Nanobody edits against a Bacteroidota superoxide dismutase

The target is a Bacteroidota protein annotated as a superoxide dismutase: MKIIAIDRIMPSASDERIREVVIQEAIHTWVLYSNDVIRELYFRKDRPGVVLVLECPSVGDARMLLSSFPLVKAGVIEFDIIPVGYFVPFGTLFSQDLMERLH

The starting binder is a 126-residue nanobody: QVQLQESGGGLVQAGGSLTLSCAVSGLTSSNYLFGWFRQAPGKEREFVAAIDWSGGTTYYTDSVKGRFTISRDNAKNTVFLQMNSLKPEDTAVYYCAASNLLAWYFPSRAGLVDYWGQGTQVTVSS

Folding the sequences together gives this model.
């Protein structure tokens, strides 16, 4: 299943702790990207942050995977986990029942 | 050696405009996030704006959104801050800042800045 993961910065994070782990975070992210665990990754343009696109068997697997990130382990960020799927309305757009209701 | 040299500060009336410049030398700009911070008397340095090396992504503190614009000229290795609709509360020493690209997640944190300019005074009179 496809998972969207969006970070949140935790208020109590210290600059020293962030500086210690940001290098490890970049390496960890590269490993997951190069192994096709992370399918897409982006920096946000509306605020500082990232958007990750994962392919995982379940939300539980995604949570376990995201908990391994150095910034998550250090308590600097958390991820919101958003499972997504096919846009269902397109699958039903031309159903006979819907077409009868639109007339 | 790395040098960040600010210019363009001064005295301006409320509602006026001012452009700050930061000449960058001794850095390969593709490895750095650039920004502006400011410090009013008796306060800590606060984030104003940041720009990536490509100029494609910018961040602003809420109190300056819509009034300030950060930009850069890669050919001149210079970063700019256009300040419009200036208010007395914008009065501060403005510092140019350069942070390693690994600080991309946290552009507003002064503790992650690697290099600072010497600062330029901006004073907004009523």
């Amino acid at each position: 299943m496809k998972i969207i993961a969006i970070d949140r910065i935790m208020p109590s994070a210290s600059d020293e702790r962030i500086r210690e782990v940001v290098i490890q975070e970049a390496i960890h992210t590269w490993v997951l990207y190069s192994n096709d665990v992370i399918r897409e990754l982006y920096f946000r343009k509306d605020r500082p942050g990232v958007v990750l696109v994962l392919e995982c068997p379940s939300v539980g697997d995604a949570r376990m995977l995201l908990s391994s990130f150095p910034l998550v382990k250090a308590g600097v960020i958390e991820f919101d986990i958003i499972p997504v799927g096919y846009f269902v309305p397109f699958g039903t757009l031309f159903s006979q029942d819907l077409m009868e209701r639109l007339h | 050696q790395v040098q960040l040299q600010e210019s363009g500060g001064g005295l301006v009336q409320a509602g006026g405009s001012l452009t700050l410049s930061c000449a960058v030398s001794g850095l390969t700009s593709s490895n750095y996030l650039f920004g502006w911070f400011r410090q009013a008397p008796g306060k800590e340095r606060e984030f104003v704006a940041a720009i990536d090396w490509s100029g494609g992504t910018t961040y602003y503190t809420d109190s300056v959104k819509g009034r300030f614009t950060i930009s850069r000229d890669n050919a001149k290795n210079t970063v700019f801050l256009q300040m419009n609709s200036l208010k007395p509360e914008d009065t501060a020493v403005y510092y140019c800042a350069a942070s390693n690209l690994l600080a991309w997640y946290f552009p507003s944190r002064a503790g992650l800045v690697d290099y600072w300019g010497q600062g330029t005074q901006v004073t907004v009179s009523s």

Every complex here is a model, and every binding outcome is a prediction drawn from such models. Numbering is sequential along each chain, with no antibody scheme. Each step edits the template, the best design so far.

The starting nanobody sits mainly on its CDR3. Its L102, W104, Y105 and P107 touch the target's I23, F43, V50 and P48, respectively, while F106 lies among the target's I9, I18, L71 and V76. Further along, R109, G111, L112 and D114 meet the target helix carrying D15, I18 and R19. From CDR2, T57 and Y59 reach the target loop running from R44 to P48.

Step 1. Y105→I replaces a CDR3 tyrosine that touches the target's V50. The variant underperforms in silico. It has no reliable modeled pose, so new contacts cannot be read. Isoleucine is shorter and wholly nonpolar, which suggests that this site needs reach or a polar tip.

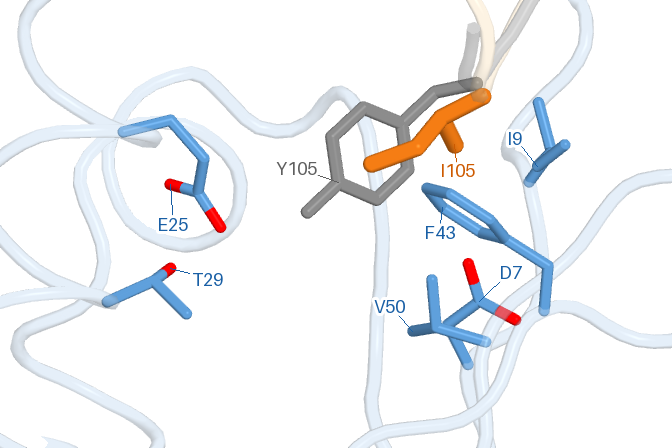
Y105→I near target D7, E25, F43 and V50, with the old side chain gray, the new one orange and target residues blue. These views use one predicted model apiece and draw its polar contacts as dashes; some don't hold up in repeat predictions, and the text doesn't count them.

Step 2. P107→D edits the CDR3 proline resting against the target's P48. It ranks lower than the template, and its placement is uncertain. Aspartate probably costs both a nonpolar contact and the backbone restraint that proline gives the loop.

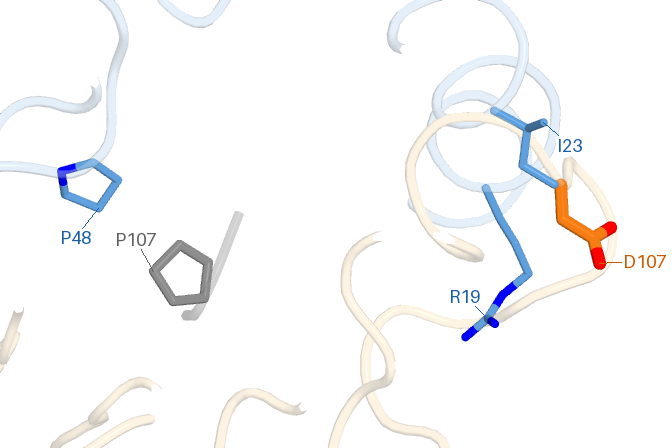
P107→D laid onto the template's pose, with target R19, I23 and P48.

Step 3. A103→Y changes a CDR3 alanine with no steady target contact. The variant outperforms in silico and becomes the template. Y103 lies against the target's I18, R19 and V22 and hydrogen-bonds to R19. Elsewhere, binder G56 and Y105 gain hydrogen bonds to target K45 and D7, and L102 reaches target V22. The ring likely covers helix surface that alanine leaves unused.

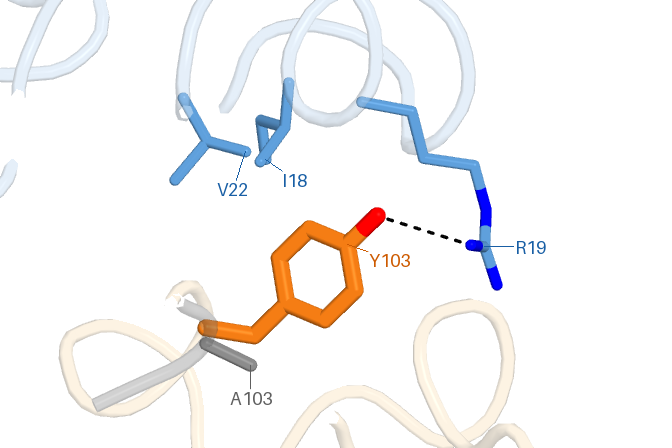
A103→Y with target I18, R19 and V22.

Step 4. Y59→V edits the CDR2 tyrosine lying against the target's R47 and P48. The design ranks far lower, and no dependable pose emerges. Valine is probably too short to reach the loop as the ring does.

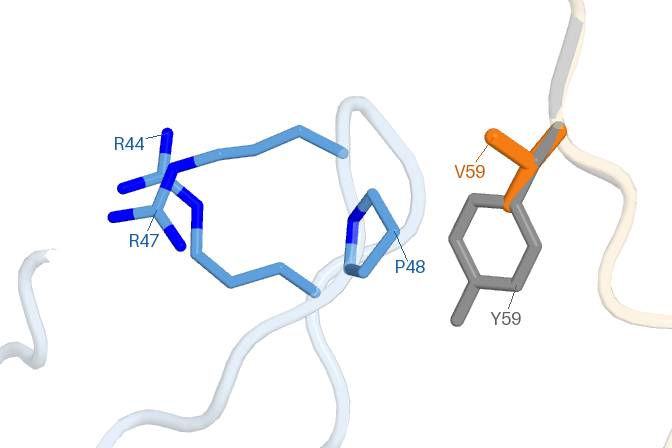
Y59→V laid onto the template's pose, with target R44, R47 and P48.

Step 5. L112→Y replaces the CDR3 leucine that touches the target's D15, I18 and R19. This underperforms in silico and leaves the binding mode unresolved. A rigid ring may fit this part of the helix less well than a branched aliphatic chain.

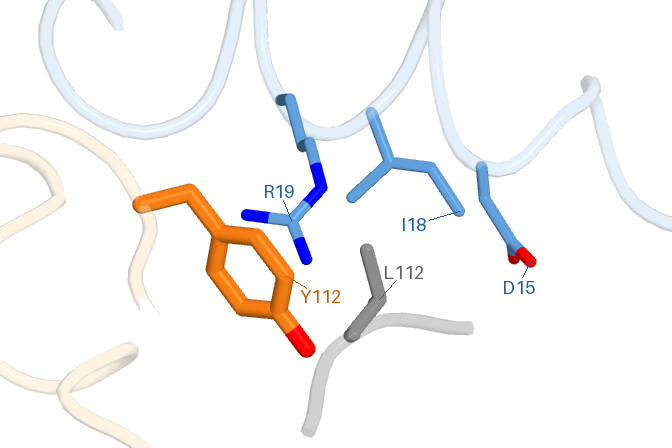
L112→Y laid onto the template's pose, with target D15, I18 and R19.

Step 6. G111→K adds a side chain where the CDR3 backbone hydrogen-bonds to the target's R19. The variant falls far below the template in rank, without a trustworthy pose. Lysine may crowd the close approach to the helix or restrict a turn that glycine allows.

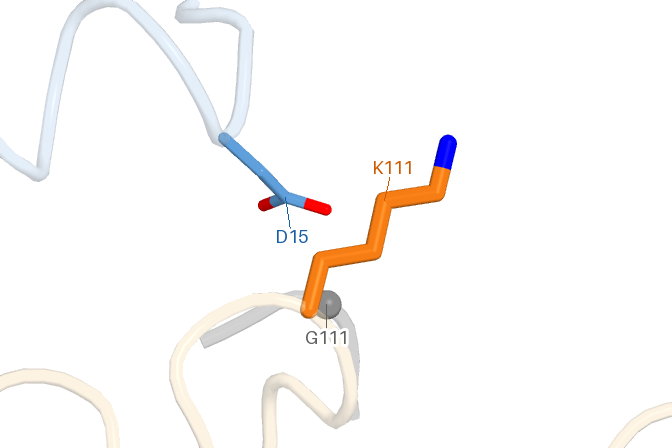
G111→K with target D15.

Step 7. R109→K edits a CDR3 arginine that forms a salt bridge with the target's D15, touches I18 and hydrogen-bonds to the backbone of A13. It ranks lower. Lysine keeps the D15 and I18 contacts but loses the A13 bond, and the bond from binder G56 to target K45 also goes. Charge alone seems insufficient, since arginine's forked tip can serve both partners at once.

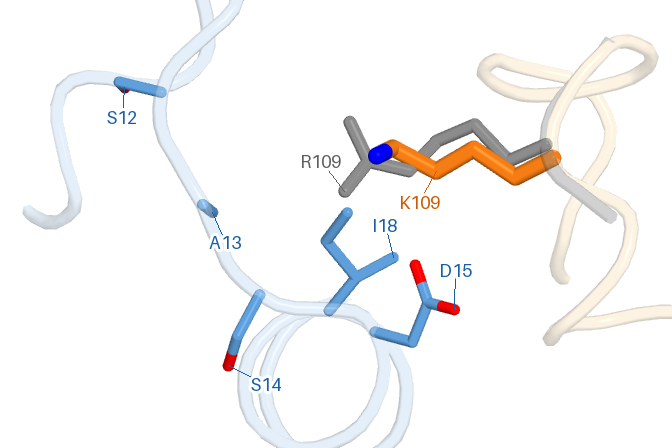
R109→K with target A13, D15 and I18.

Step 8. Y59→G removes the CDR2 side chain that meets the target's R47 and P48. The design underperforms by a wide margin in silico and cannot be placed reliably. Together with the valine result, this suggests that the large ring supports the complex at this loop.

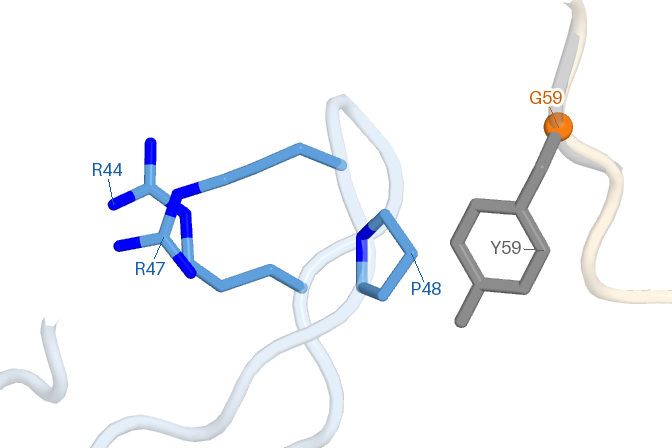
Y59→G laid onto the template's pose, with target R44, R47 and P48.

Step 9. G111→D puts an acid at the glycine whose backbone binds the target's R19. It ranks far lower, again with no settled pose. Since both charges fare badly, the likelier problem is lost room or backbone freedom.

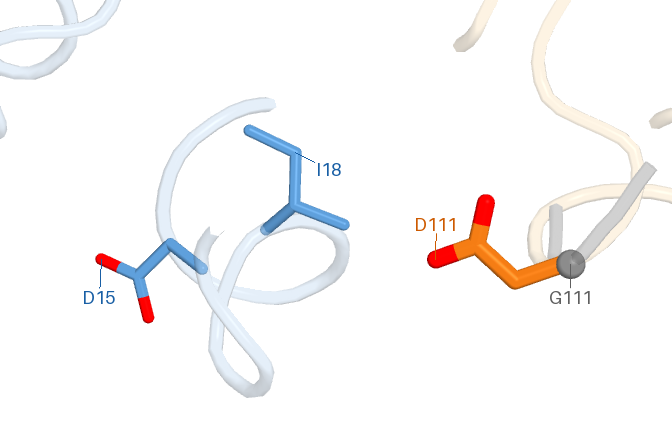
G111→D with target D15 and I18.

Step 10. Y105→R replaces a tyrosine that now hydrogen-bonds to the target's D7 and also touches I9, G49, V50, L71 and I77. The variant strongly outperforms in silico and becomes the template. R105 forms salt bridges with target D7 and E25 while staying against V50 and L71. Binder T57 regains target K45, although Y103 and D114 lose their polar bonds to target R19. A long chain with a positive tip appears to suit this site, where acids border nonpolar surface, and isoleucine offers neither feature.

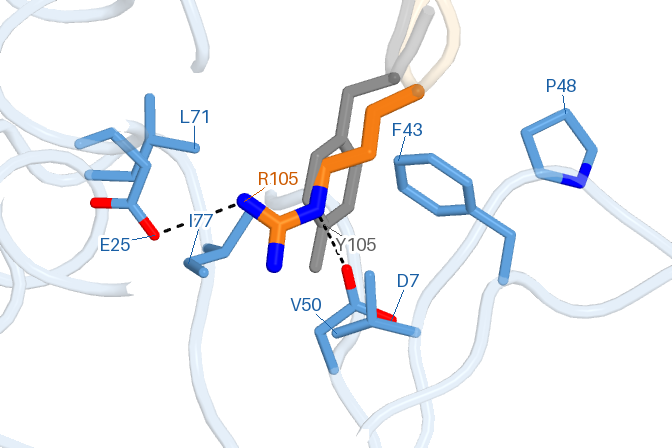
Y105→R with target D7, E25, V50 and L71.

Step 11. Y103→R exchanges the ring lying on the target's I18, R19 and V22 for a charged chain. The result ranks far lower, and its pose is undetermined. Arginine probably covers the nonpolar patch poorly and may be repelled by the target's R19.

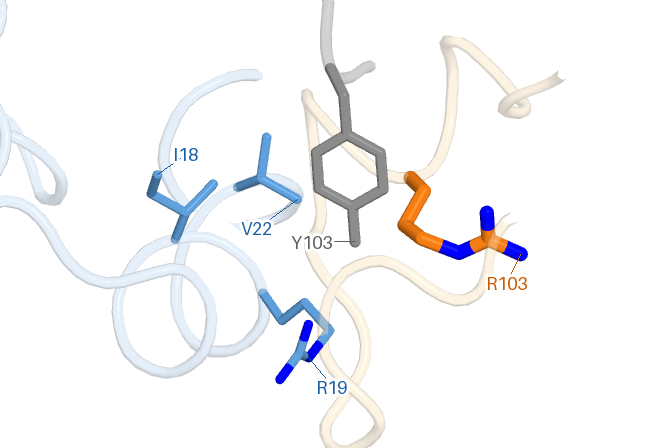
Y103→R laid onto the template's pose, with target I18, R19 and V22.

Step 12. R109→A truncates the arginine that engages the target's A13, D15 and I18. In silico, it underperforms heavily. Alanine only grazes D15, and binder Y103 loses target I18. New hydrogen bonds from Y103 and G111 to target R19 and D15, plus an R105 contact with target F43, apparently cannot replace the arginine's interactions.

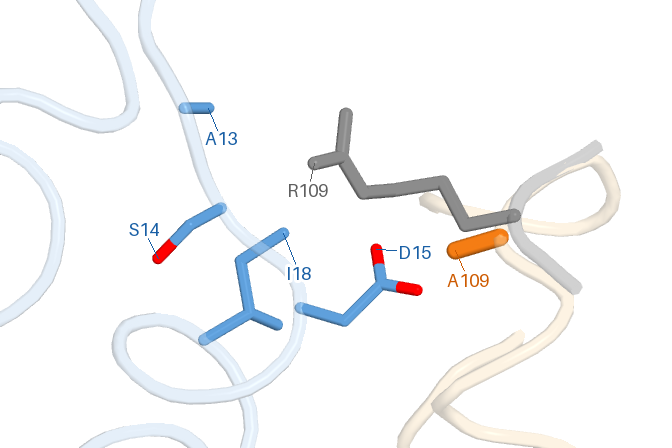
R109→A with target A13, D15 and I18.

Step 13. F106→W enlarges the CDR3 ring sitting among the target's I9, I18, L71 and V76. It ranks about level with the template, which keeps F106. Tryptophan holds those contacts and adds target V22, and binder W104 and R105 touch more of the target. Meanwhile, binder T57 loses target K45, and Y59 loses R44 and R47. The CDR3 gains may be offset by the CDR2 losses.

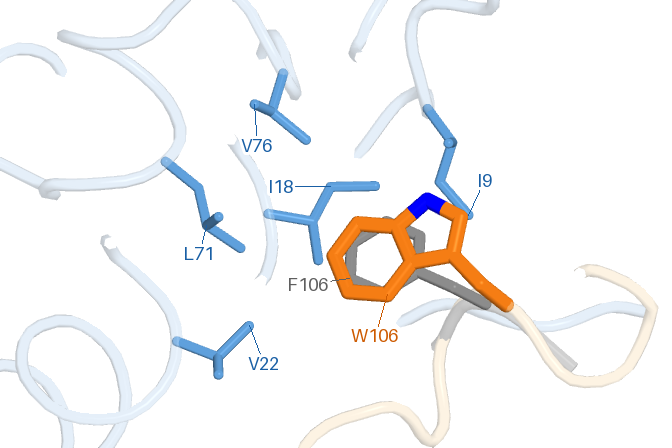
F106→W with target I9, I18, V22, L71 and V76.

Step 14. W104→V shrinks the CDR3 residue touching the target's F43. This design ranks higher and becomes the template. Valine still meets F43, and the neighboring binder R105 now does too. Less bulk may let the loop settle closer, though the contacts do not clearly explain the gain.

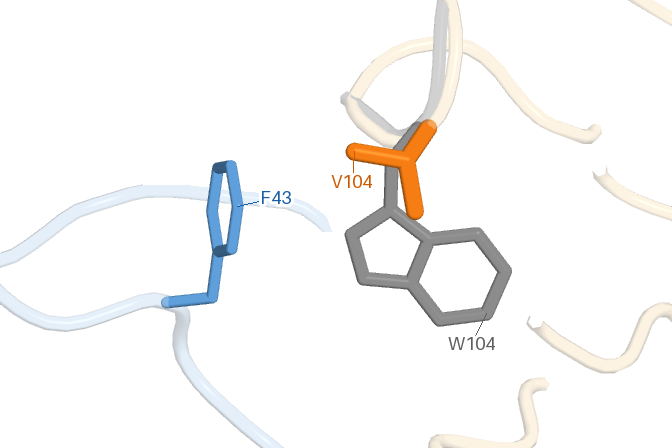
W104→V with target F43.

Step 15. R109→S puts a short polar residue in place of the arginine bound to the target's A13, D15 and I18. The variant ranks far lower, with no credible pose. Serine, like alanine, lacks the reach and charge for the salt bridge, which may be why both lose heavily while lysine loses less.

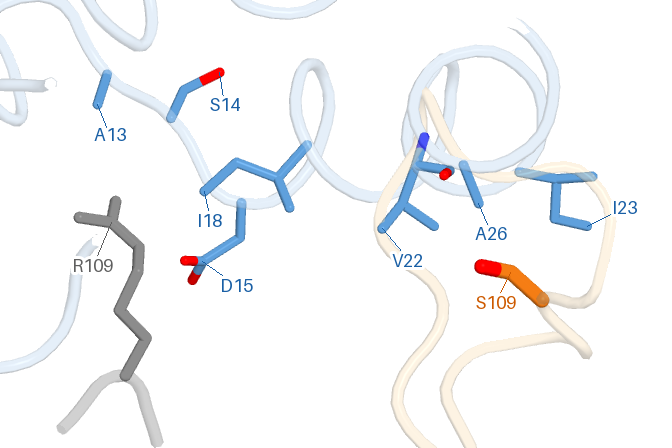
R109→S laid onto the template's pose, with target A13, D15 and I18.

Step 16. G111→E places a longer acid where the binder backbone hydrogen-bonds to the target's R19. It underperforms in silico. The backbone bond survives and glutamate touches target D15, while binder R109 loses target I18 and R105 gains target G49. The neighboring acids may repel each other, but crowding or reduced flexibility better fits all the replacements tried here.

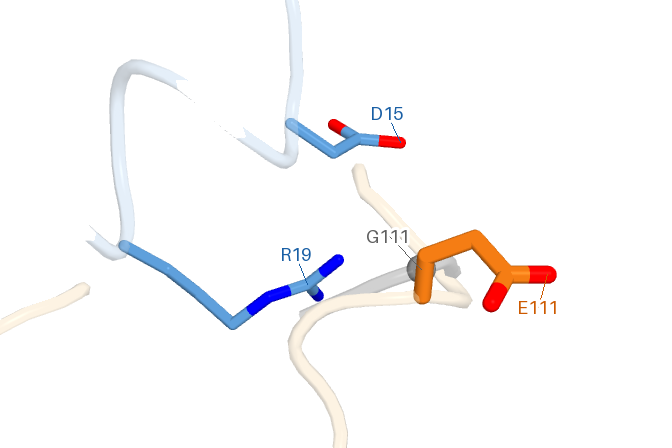
G111→E with target D15 and R19.

Step 17. L112→H swaps the leucine against the target's D15, I18 and R19 for a polar ring. The design ranks far lower and has no well-defined placement. As with tyrosine, a flat side chain with polar atoms seems a poor substitute for leucine here.

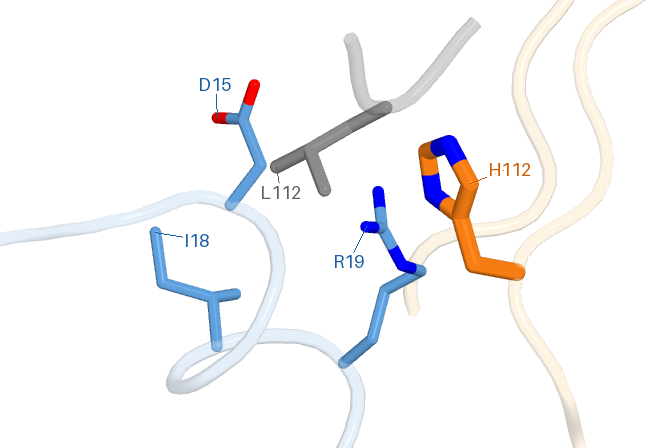
L112→H laid onto the template's pose, with target D15, I18 and R19.

The best design overall is the step 14 template, carrying A103→Y/W104→V/Y105→R. It ranks far higher than the start, and its interface is predicted with confidence.

Its sequence is: QVQLQESGGGLVQAGGSLTLSCAVSGLTSSNYLFGWFRQAPGKEREFVAAIDWSGGTTYYTDSVKGRFTISRDNAKNTVFLQMNSLKPEDTAVYYCAASNLLYVRFPSRAGLVDYWGQGTQVTVSS

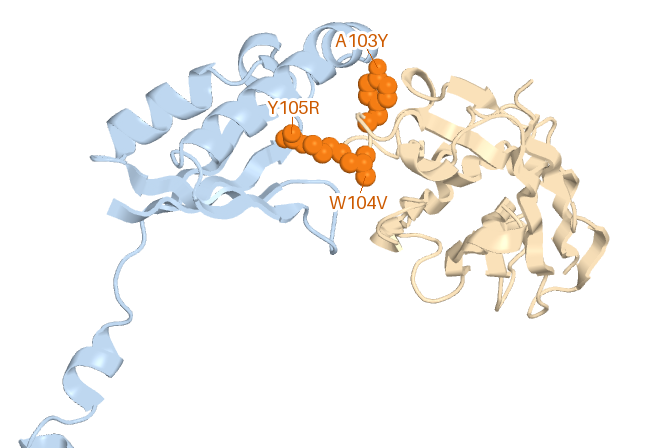
The final complex, with the target pale blue, the binder pale orange and side chains that differ from the start as orange spheres.

Against this target, the predictions favor a CDR3 that combines nonpolar contact with well-placed arginines. Binder R105 pairs with the target's D7 and E25, and R109 pairs with D15 while bonding to the A13 backbone. Between them, position 106 needs to cover the target's I9, I18, L71 and V76, which phenylalanine and tryptophan do about equally well. Along the target helix, the models favor tyrosine at binder 103 over I18, R19 and V22, glycine at 111 for the backbone bond to R19, and leucine at 112. Valine is preferred to tryptophan at binder 104, beside target F43. Binder P107 and the CDR2 ring of Y59 hold the target loop around P48.

The predictions argue against small residues at binder 59, isoleucine at 105, an acid at 107, charged side chains at 111 and polar rings at 112. Positive charge is favored where it can reach the target's acids, but not at 103 beside the target's R19, and at 109 even lysine falls short of arginine.